Mutating a minibinder against a Strongyloidea MH2 domain-containing protein

Target, the MH2 domain-containing protein (possibly a single domain of it): MQMQYKDGRTTITCLSESPLFVQAPLHARRLNDDAATVYRLSGVAEGDDVNSRTIDIFDELLFEKLLEEARQQGYRHVYALQSLCICRVSFVKGFGKSYRRMTILETPCWIEIHFMNYLQKLDEVLSTLPTPAHDIHSFS

Starting minibinder: QITYIIKPEKGKMSKKKLLIKNPGLPPKIIILASSQVDPIIVIVKGNEIIIEVINFKKDDDDD

Structure prediction before any mutation:
């Protein structure tokens, strides 16, 4: 696969003969899909066009917009944005609802991509916000 | 150009954490890579990361 960064956008393109299975929560948010949605990118051997082999996994302008909205709603809304900074890719084998493997951990070969500059930015913003009363359980 | 190789251990899922900094990329990317089958090769070049799994083939029981 190829991951490319340009103009504040990070994309993945499948370059292998076999497909990729991508969980990209920020992409799902843009489409109003469930955050756990797994997108199948066609392999080169399937003969589909490049658009069926490419996904936008992180859009910095969209993320900054969501962060500004979440800051006005409070700590819990900003905290929830952390999951948007993590993308998961399984090679060849699918996972989730339509597959016998429910989680990516059951797949033989996978990666997880963390946009750490944005995760660190969220930590900075969270440090400036009132924390909820003790009903939130996080392991710091 | 920087190249990383994640080799699976015999009979075990191999995991490796890569910290990637390159001027053409987002300032700080971490890749967690896990393979039970064949080596994962990660190549960092300019604004791109190429990730290749050696010899891993699609079989008939999955898409």
């Amino acid at each position: 696969m190829q991951m490319q960064y340009k103009d504040g956008r990070t994309t993945i393109t499948c370059l292998s003969e076999s497909p990729l299975f991508v969980q990209a929560p920020l992409h799902a948010r843009r489409l109003n899909d469930d955050a756990a949605t797994v997108y199948r990118l066609s392999g080169v051997a399937e003969g589909d066009d490049v658009n069926s082999r490419t996904i936008d996994i992180f859009d910095e302008l969209l993320f900054e917009k969501l962060l500004e909205e979440a800051r006005q709603q409070g700590y819990r809304h900003v905290y929830a944005l952390q999951s948007l900074c993590i993308c998961r890719v399984s090679f060849v084998k699918g996972f989730g609802k339509s597959y016998r493997r429910m989680t990516i951990l059951e797949t033989p070969c996978w990666i997880e991509i963390h946009f750490m500059n944005y995760l660190q930015k969220l930590d900075e913003v969270l440090s400036t916000l009132p924390t909820p009363a003790h009903d939130i359980h996080s392991f710091s | 150009q920087i190249t990383y190789i994640i080799k699976p251990e015999k009979g075990k899922m191999s995991k490796k954490k890569l910290l990637i900094k390159n001027p053409g990329l987002p300032p700080k990317i971490i890749i967690l890579a896990s393979s039970q089958v064949d080596p994962i090769i990660v190549i960092v070049k300019g604004n791109e990361i190429i990730i290749e799994v050696i010899n891993f083939k699609k079989d008939d029981d999955d898409d």

All structures and outcomes here come from prediction, and none has been checked by experiment.

Round 1. S34->A scores above the starting design and becomes the current lead. On the binder's third strand, serine and alanine both lie against target W110 and hydrogen-bond to it through the backbone, so the hydroxyl appears unnecessary. Meanwhile, binder D62 loses its salt bridge to target K93. These contacts don't explain the gain.

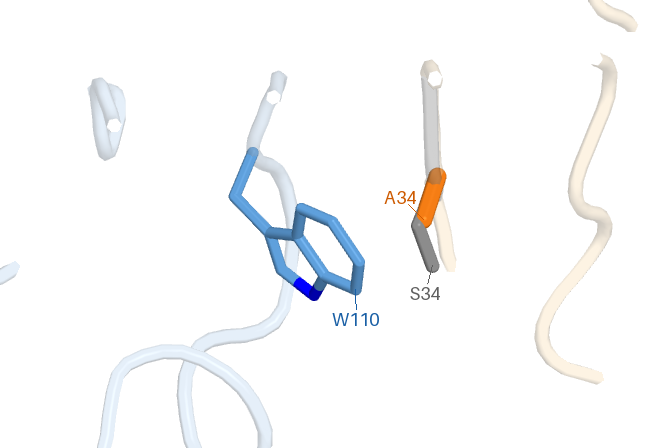
S34->A beside target W110, with the old side chain in gray, the new one in orange and the target in blue. Each close-up shows one of several predicted models, with close polar atoms joined by dashes; the text goes by what most predictions agree on, which may be fewer bonds.

Round 2. K28->L with D63->N is predicted to be advantageous, and both carry forward. Binder K28 lies along target M116, whereas leucine meets target F115, a natural hydrophobic partner. The third strand also appears to slide by one residue: the backbone bond to target M116 passes from binder 28 to 27, and that to target H114 from binder 30 to 29. In the tail, N63 trades a faint contact with target R100 for contact with target Y99 and a hydrogen bond to the backbone of target S98. Neither mutation can be credited separately.

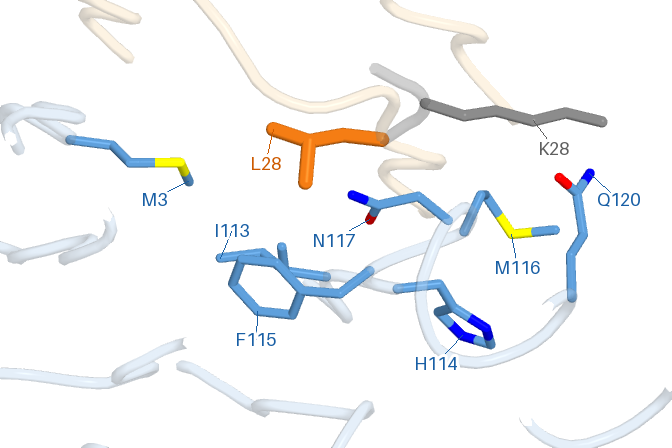
K28->L near target H114, F115, M116 and N117.

Round 3. I50->L scores level with the current lead and is not kept. This residue on the binder's fifth strand only grazes the target, at M1 and Q2 as isoleucine and at M1 and L15 as leucine. So peripheral a side chain probably has little to gain from a different branching pattern.

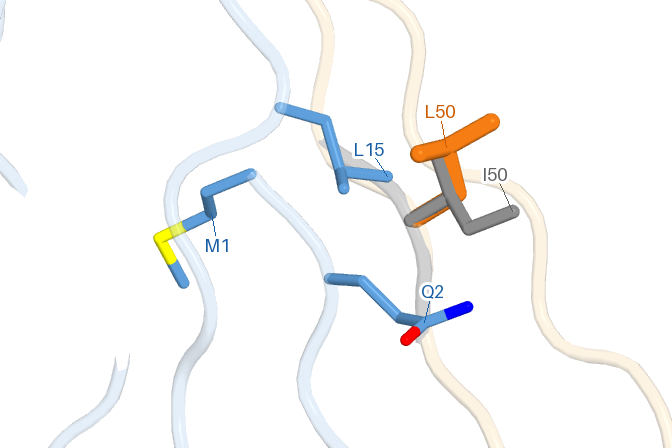
I50->L near target M1, Q2 and L15.

Round 4. K15->V is predicted to be tolerated, with no gain, so lysine stays. From the binder's second strand, lysine just reaches target W110, while the shorter valine has no consistent partner. That glancing contact seems dispensable.

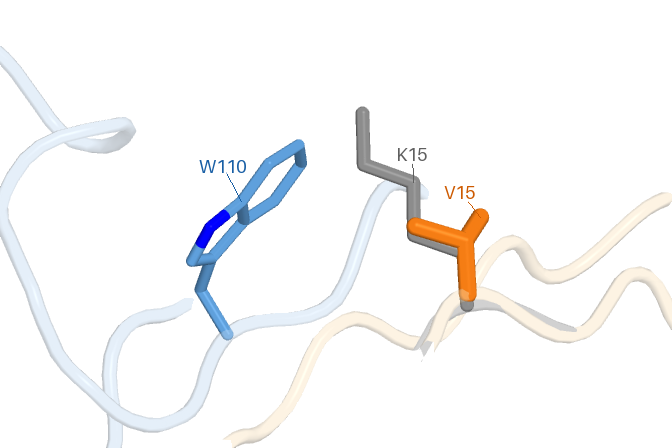
K15->V near target W110.

Round 5. Together, I31->T and L32->I leave the score about where it is and are set aside. On the binder's third strand, threonine keeps the backbone bond to target E112 but gives up isoleucine's contact with target H114. Binder 32 meets target I111 as either isomer. With backbone pairing intact, the strand apparently accepts a smaller, more polar residue at 31.

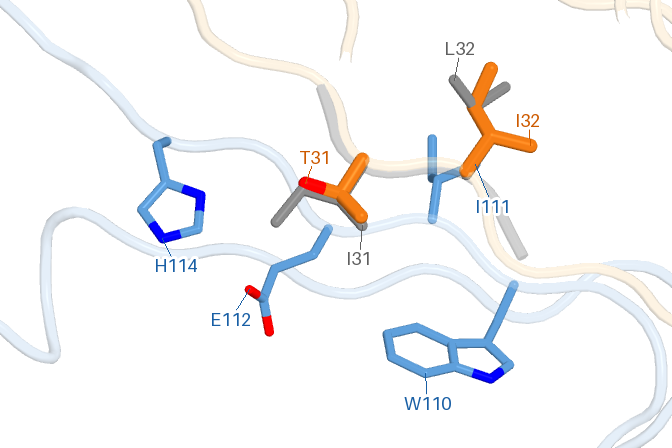
I31->T and L32->I along target W110, I111, E112 and H114.

Round 6. S35->A makes no appreciable difference to the score, and the current lead stands. This binder loop residue, just past the third strand, bonds to target P108 through its backbone, which alanine does equally well. Neighboring binder Q36 and V37 lose touch with target P108 and C109, while binder F56 picks up target F91.

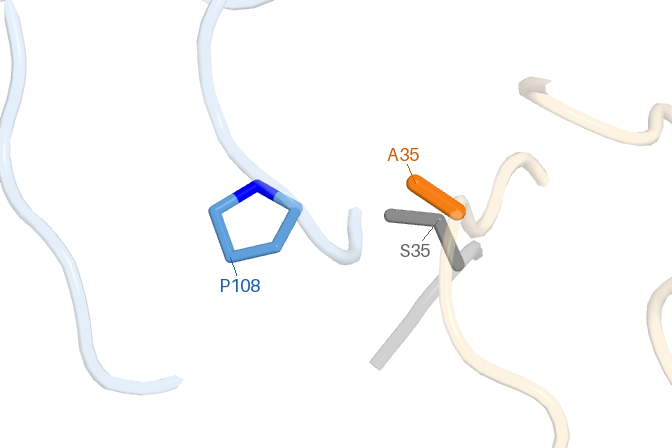
S35->A beside target P108.

Round 7. P26->V ties with the current lead and is not adopted. In the loop entering the binder's third strand, proline rests against target Y5, and valine reaches target F115 as well. Both are compact, nonpolar side chains suited to aromatic neighbors, and the extra contact brings no predicted benefit.

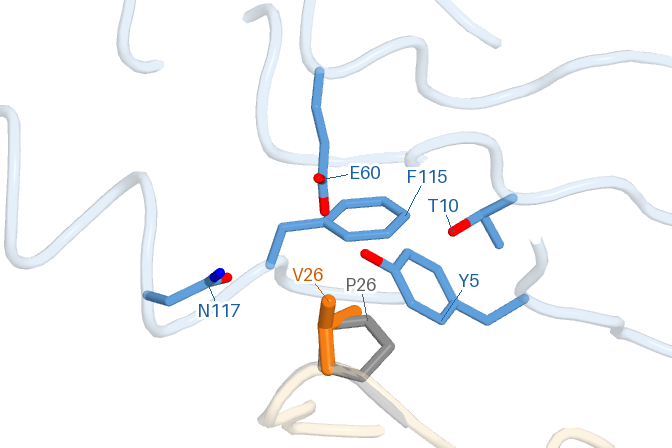
P26->V near target Y5, T10, F115 and N117.

Round 8. The combination of T3->I, L32->I and I41->V is predicted to be neutral, so none carries forward. Binder positions 3 and 41, on the first and fourth strands, have no stable target contact before or after. Isoleucine at 32 again takes over leucine's contact with target I111, leaving the chemistry there much the same.

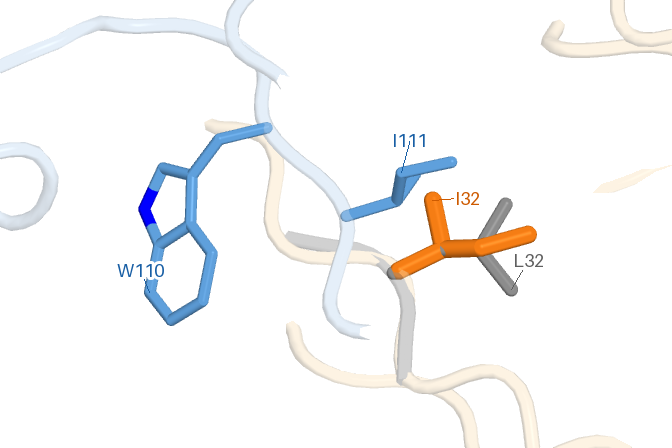
L32->I beside target W110 and I111.

Round 9. K58->N scores on a par with the current lead, which keeps its lysine. In the binder's tail, K58 hydrogen-bonds to target S18, whereas the shorter asparagine merely brushes target V92 and K93. The lost bond seems to count for little, perhaps because water can replace it.

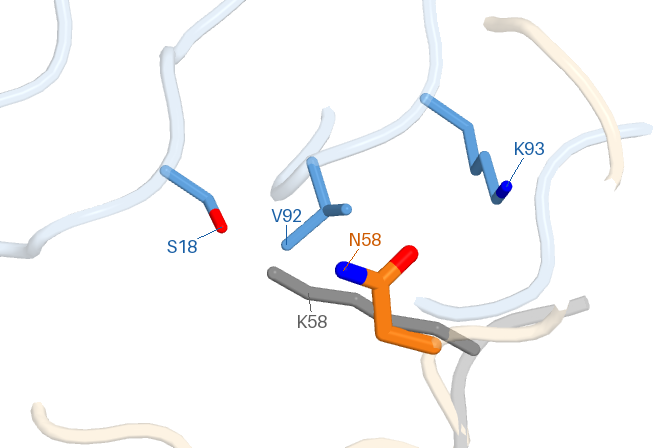
K58->N near target S18, V92 and K93.

Round 10. With P27->N, predicted binding is essentially unchanged, and proline remains. Both residues, just ahead of the binder's third strand, make a backbone bond to target M116 and lie against target N117. The asparagine variant adds a hydrogen bond to N117, but a polar contact must make up for the water it displaces, which may be why nothing is gained.

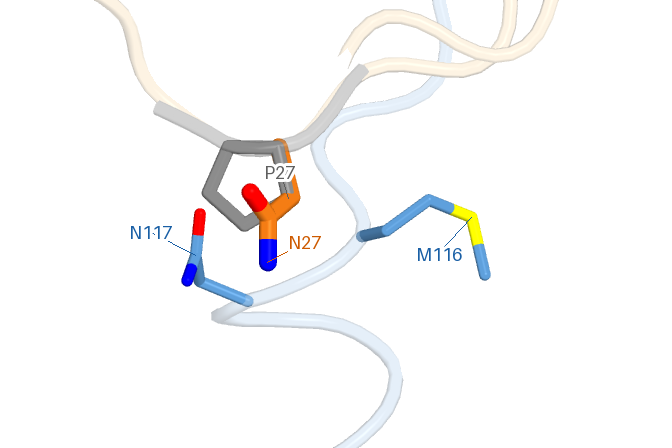
P27->N beside target M116 and N117.

Round 11. The design with P27->L, P39->E and I50->L is expected to be a stronger binder and takes over as the current lead, with all three mutations. Binder L27 keeps the backbone bond to target M116 and shifts its side-chain contact from target N117 to M116, pairing leucine with a nonpolar methionine. Position 39, on the binder's fourth strand, has no lasting target contact either way, though adjacent I40 now meets target C109. Binder L50 stays marginal, and that mutation is neutral alone in round 3. Leucine at 27 is a plausible source of the gain, but an indirect effect of E39 or of the combination is also possible.

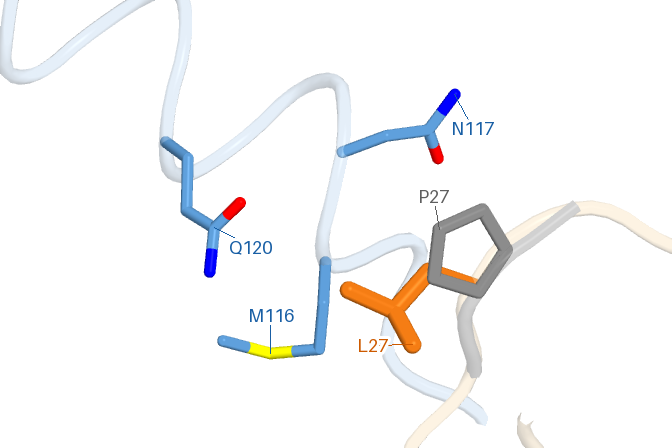
P27->L near target M116, N117 and Q120.

Round 12. L50->K is neither superior nor inferior by the score, so leucine stays. Lysine skims target M1 and Q2 and loses leucine's faint contact with target L15. That a charged residue does as well as a nonpolar one suggests binder 50 is largely exposed.

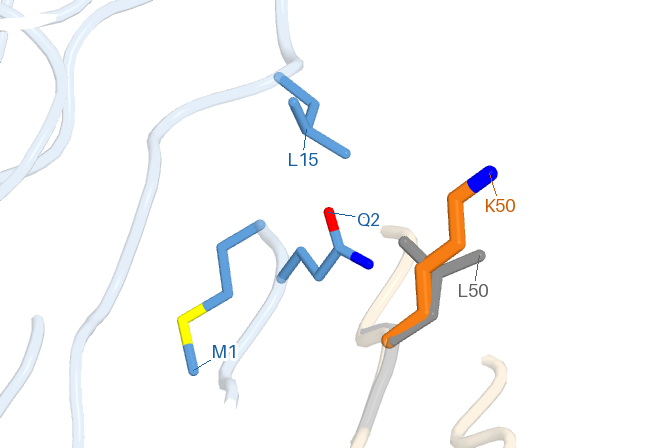
L50->K near target M1, Q2 and L15.

Round 13. L32->V plus E48->S is predicted to be tolerated but no improvement, and the pair is dropped. Binder V32 still reaches target I111, although binder A34 loses contact with target C109. On the binder's fifth strand, glutamate hydrogen-bonds to target Q2 and Q4, while serine only grazes that stretch. Those bonds appear optional.

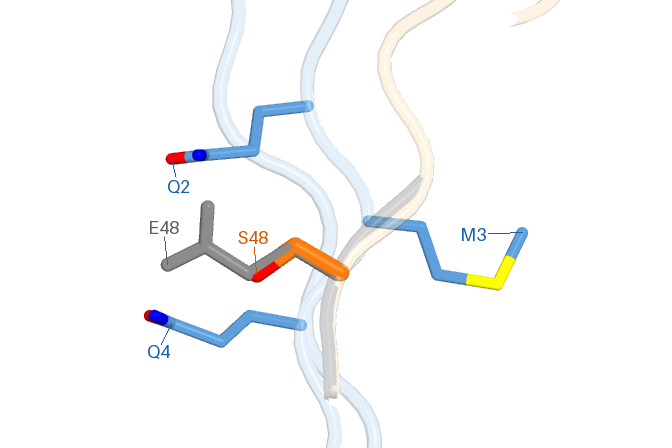
E48->S beside target Q2, M3 and Q4.

Round 14. The design with A34->Q, N47->D and E48->Y is expected to be a weaker binder, and the current lead is retained. Binder Q34 still contacts target C109, but binder I40 no longer does, so the larger, polar glutamine may crowd that spot. In the loop before the binder's fifth strand, D47 keeps its backbone pairing with target Y5 but loses asparagine's side-chain bond to that backbone, perhaps because aspartate lacks the amide donor. Binder Y48 lies against target Q4 without glutamate's hydrogen bonds. Serine also lacks them in round 13, so their loss is an unlikely sole cause. No mutation can be singled out.

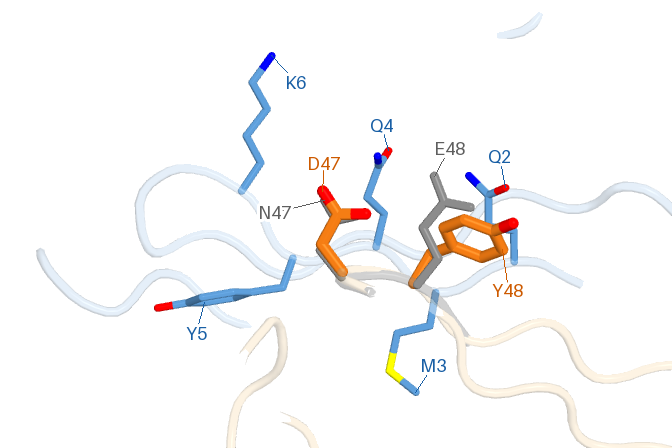
E48->Y and N47->D along target Q2, M3, Q4, Y5 and K6.

Round 15. D62->N has no clear effect on the score and is not kept. In the binder's tail, aspartate lies against target R100 and forms a salt bridge with target R101, while asparagine has only a fleeting contact with target K93. An acid suits this basic loop, but the tail's contacts vary between rounds, suggesting flexibility and little reliance on any one charge.

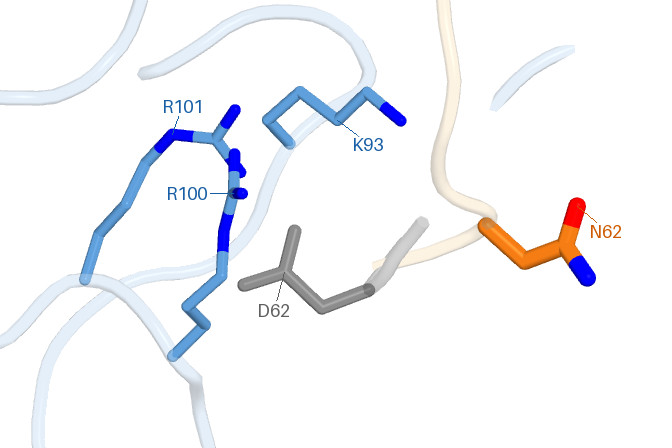
D62->N near target K93, R100 and R101.

Round 16. I29->V with A33->T comes out even with the current lead, which is unchanged. Both sit on the binder's third strand. V29 preserves the backbone bond to target H114 and the contact with target M116, and T33 preserves both the bond and the contact with target W110. These beta-branched residues suit a strand, which probably helps the pairing survive.

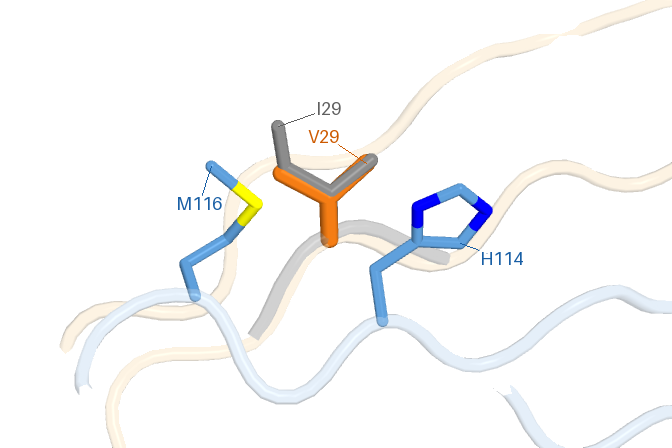
I29->V beside target H114 and M116.

Round 17. I31->L, Q36->L and E48->L together are predicted to be neutral and do not carry forward. Binder L31 keeps its backbone bond to target E112, with its side chain moving from target H114 to E112. Binder L36 rests on target P108 as glutamine does, and binder L48 lies along target Q2 and Q4 without hydrogen bonds. Most of these partners are polar, which may be why the leucines add nothing.

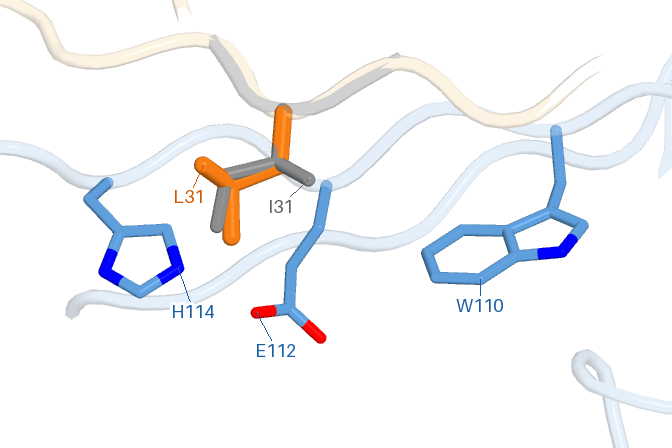
I31->L near target W110, E112 and H114.

Round 18. D61->M scores about the same as the current lead and is left out. Methionine gives up this binder tail residue's salt bridge to target R101 and makes only slight contact with target R100. As at position 62, a single acid seems expendable.

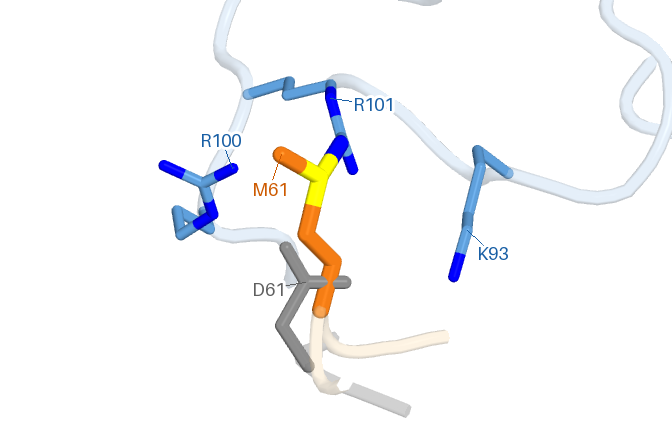
D61->M near target K93, R100 and R101.

The best design overall is the one from round 11, carrying P27->L, K28->L, S34->A, P39->E, I50->L and D63->N. It scores far above the start, and its interface is predicted with confidence.

Final minibinder: QITYIIKPEKGKMSKKKLLIKNPGLPLLIIILAASQVDEIIVIVKGNEILIEVINFKKDDDDN

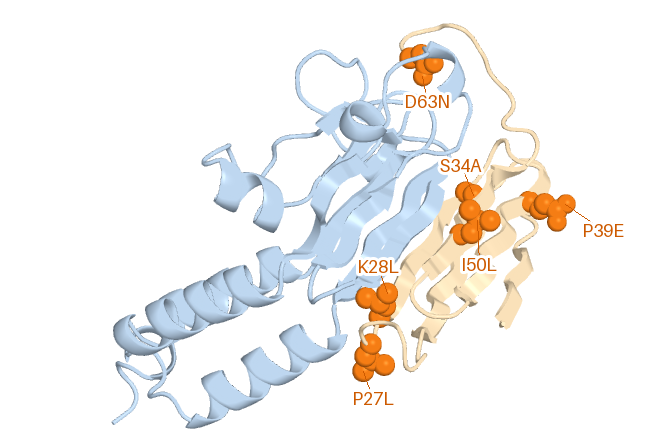
The final complex, with the target in pale blue, the binder in pale orange and side chains that differ from the start as orange spheres.

The predictions favor a binder that pairs backbone to backbone with two stretches of this target. Binder 27, 29, 31, 33 and 35 bond to target M116, H114, E112, W110 and P108, while binder 47, 49 and 51 bond to target Y5, M3 and M1. Several side chains along these stretches can vary as long as the pairing holds.

Nonpolar side chains are favored against the target's hydrophobic residues: leucines at binder 27 and 28 for target M116 and F115 (each introduced alongside other mutations), proline or valine at 26 for target Y5, and branched aliphatic residues at 29 and 32 for target M116 and I111. Alanine is preferred to serine at binder 34, which ends up beside target C109. Binder I40, I51, V53 and F56 cover the area around target F91 and C109, though no round tests them.

The predictions are largely indifferent to the substitutions tried at binder 15, 50 and 58, and to removing one tail acid near target R100 and R101. What they disfavor is the combination of glutamine at binder 34, aspartate at 47 and tyrosine at 48, so the cautious choice is to keep 34 small, retain asparagine at 47 and avoid a bulky aromatic at 48.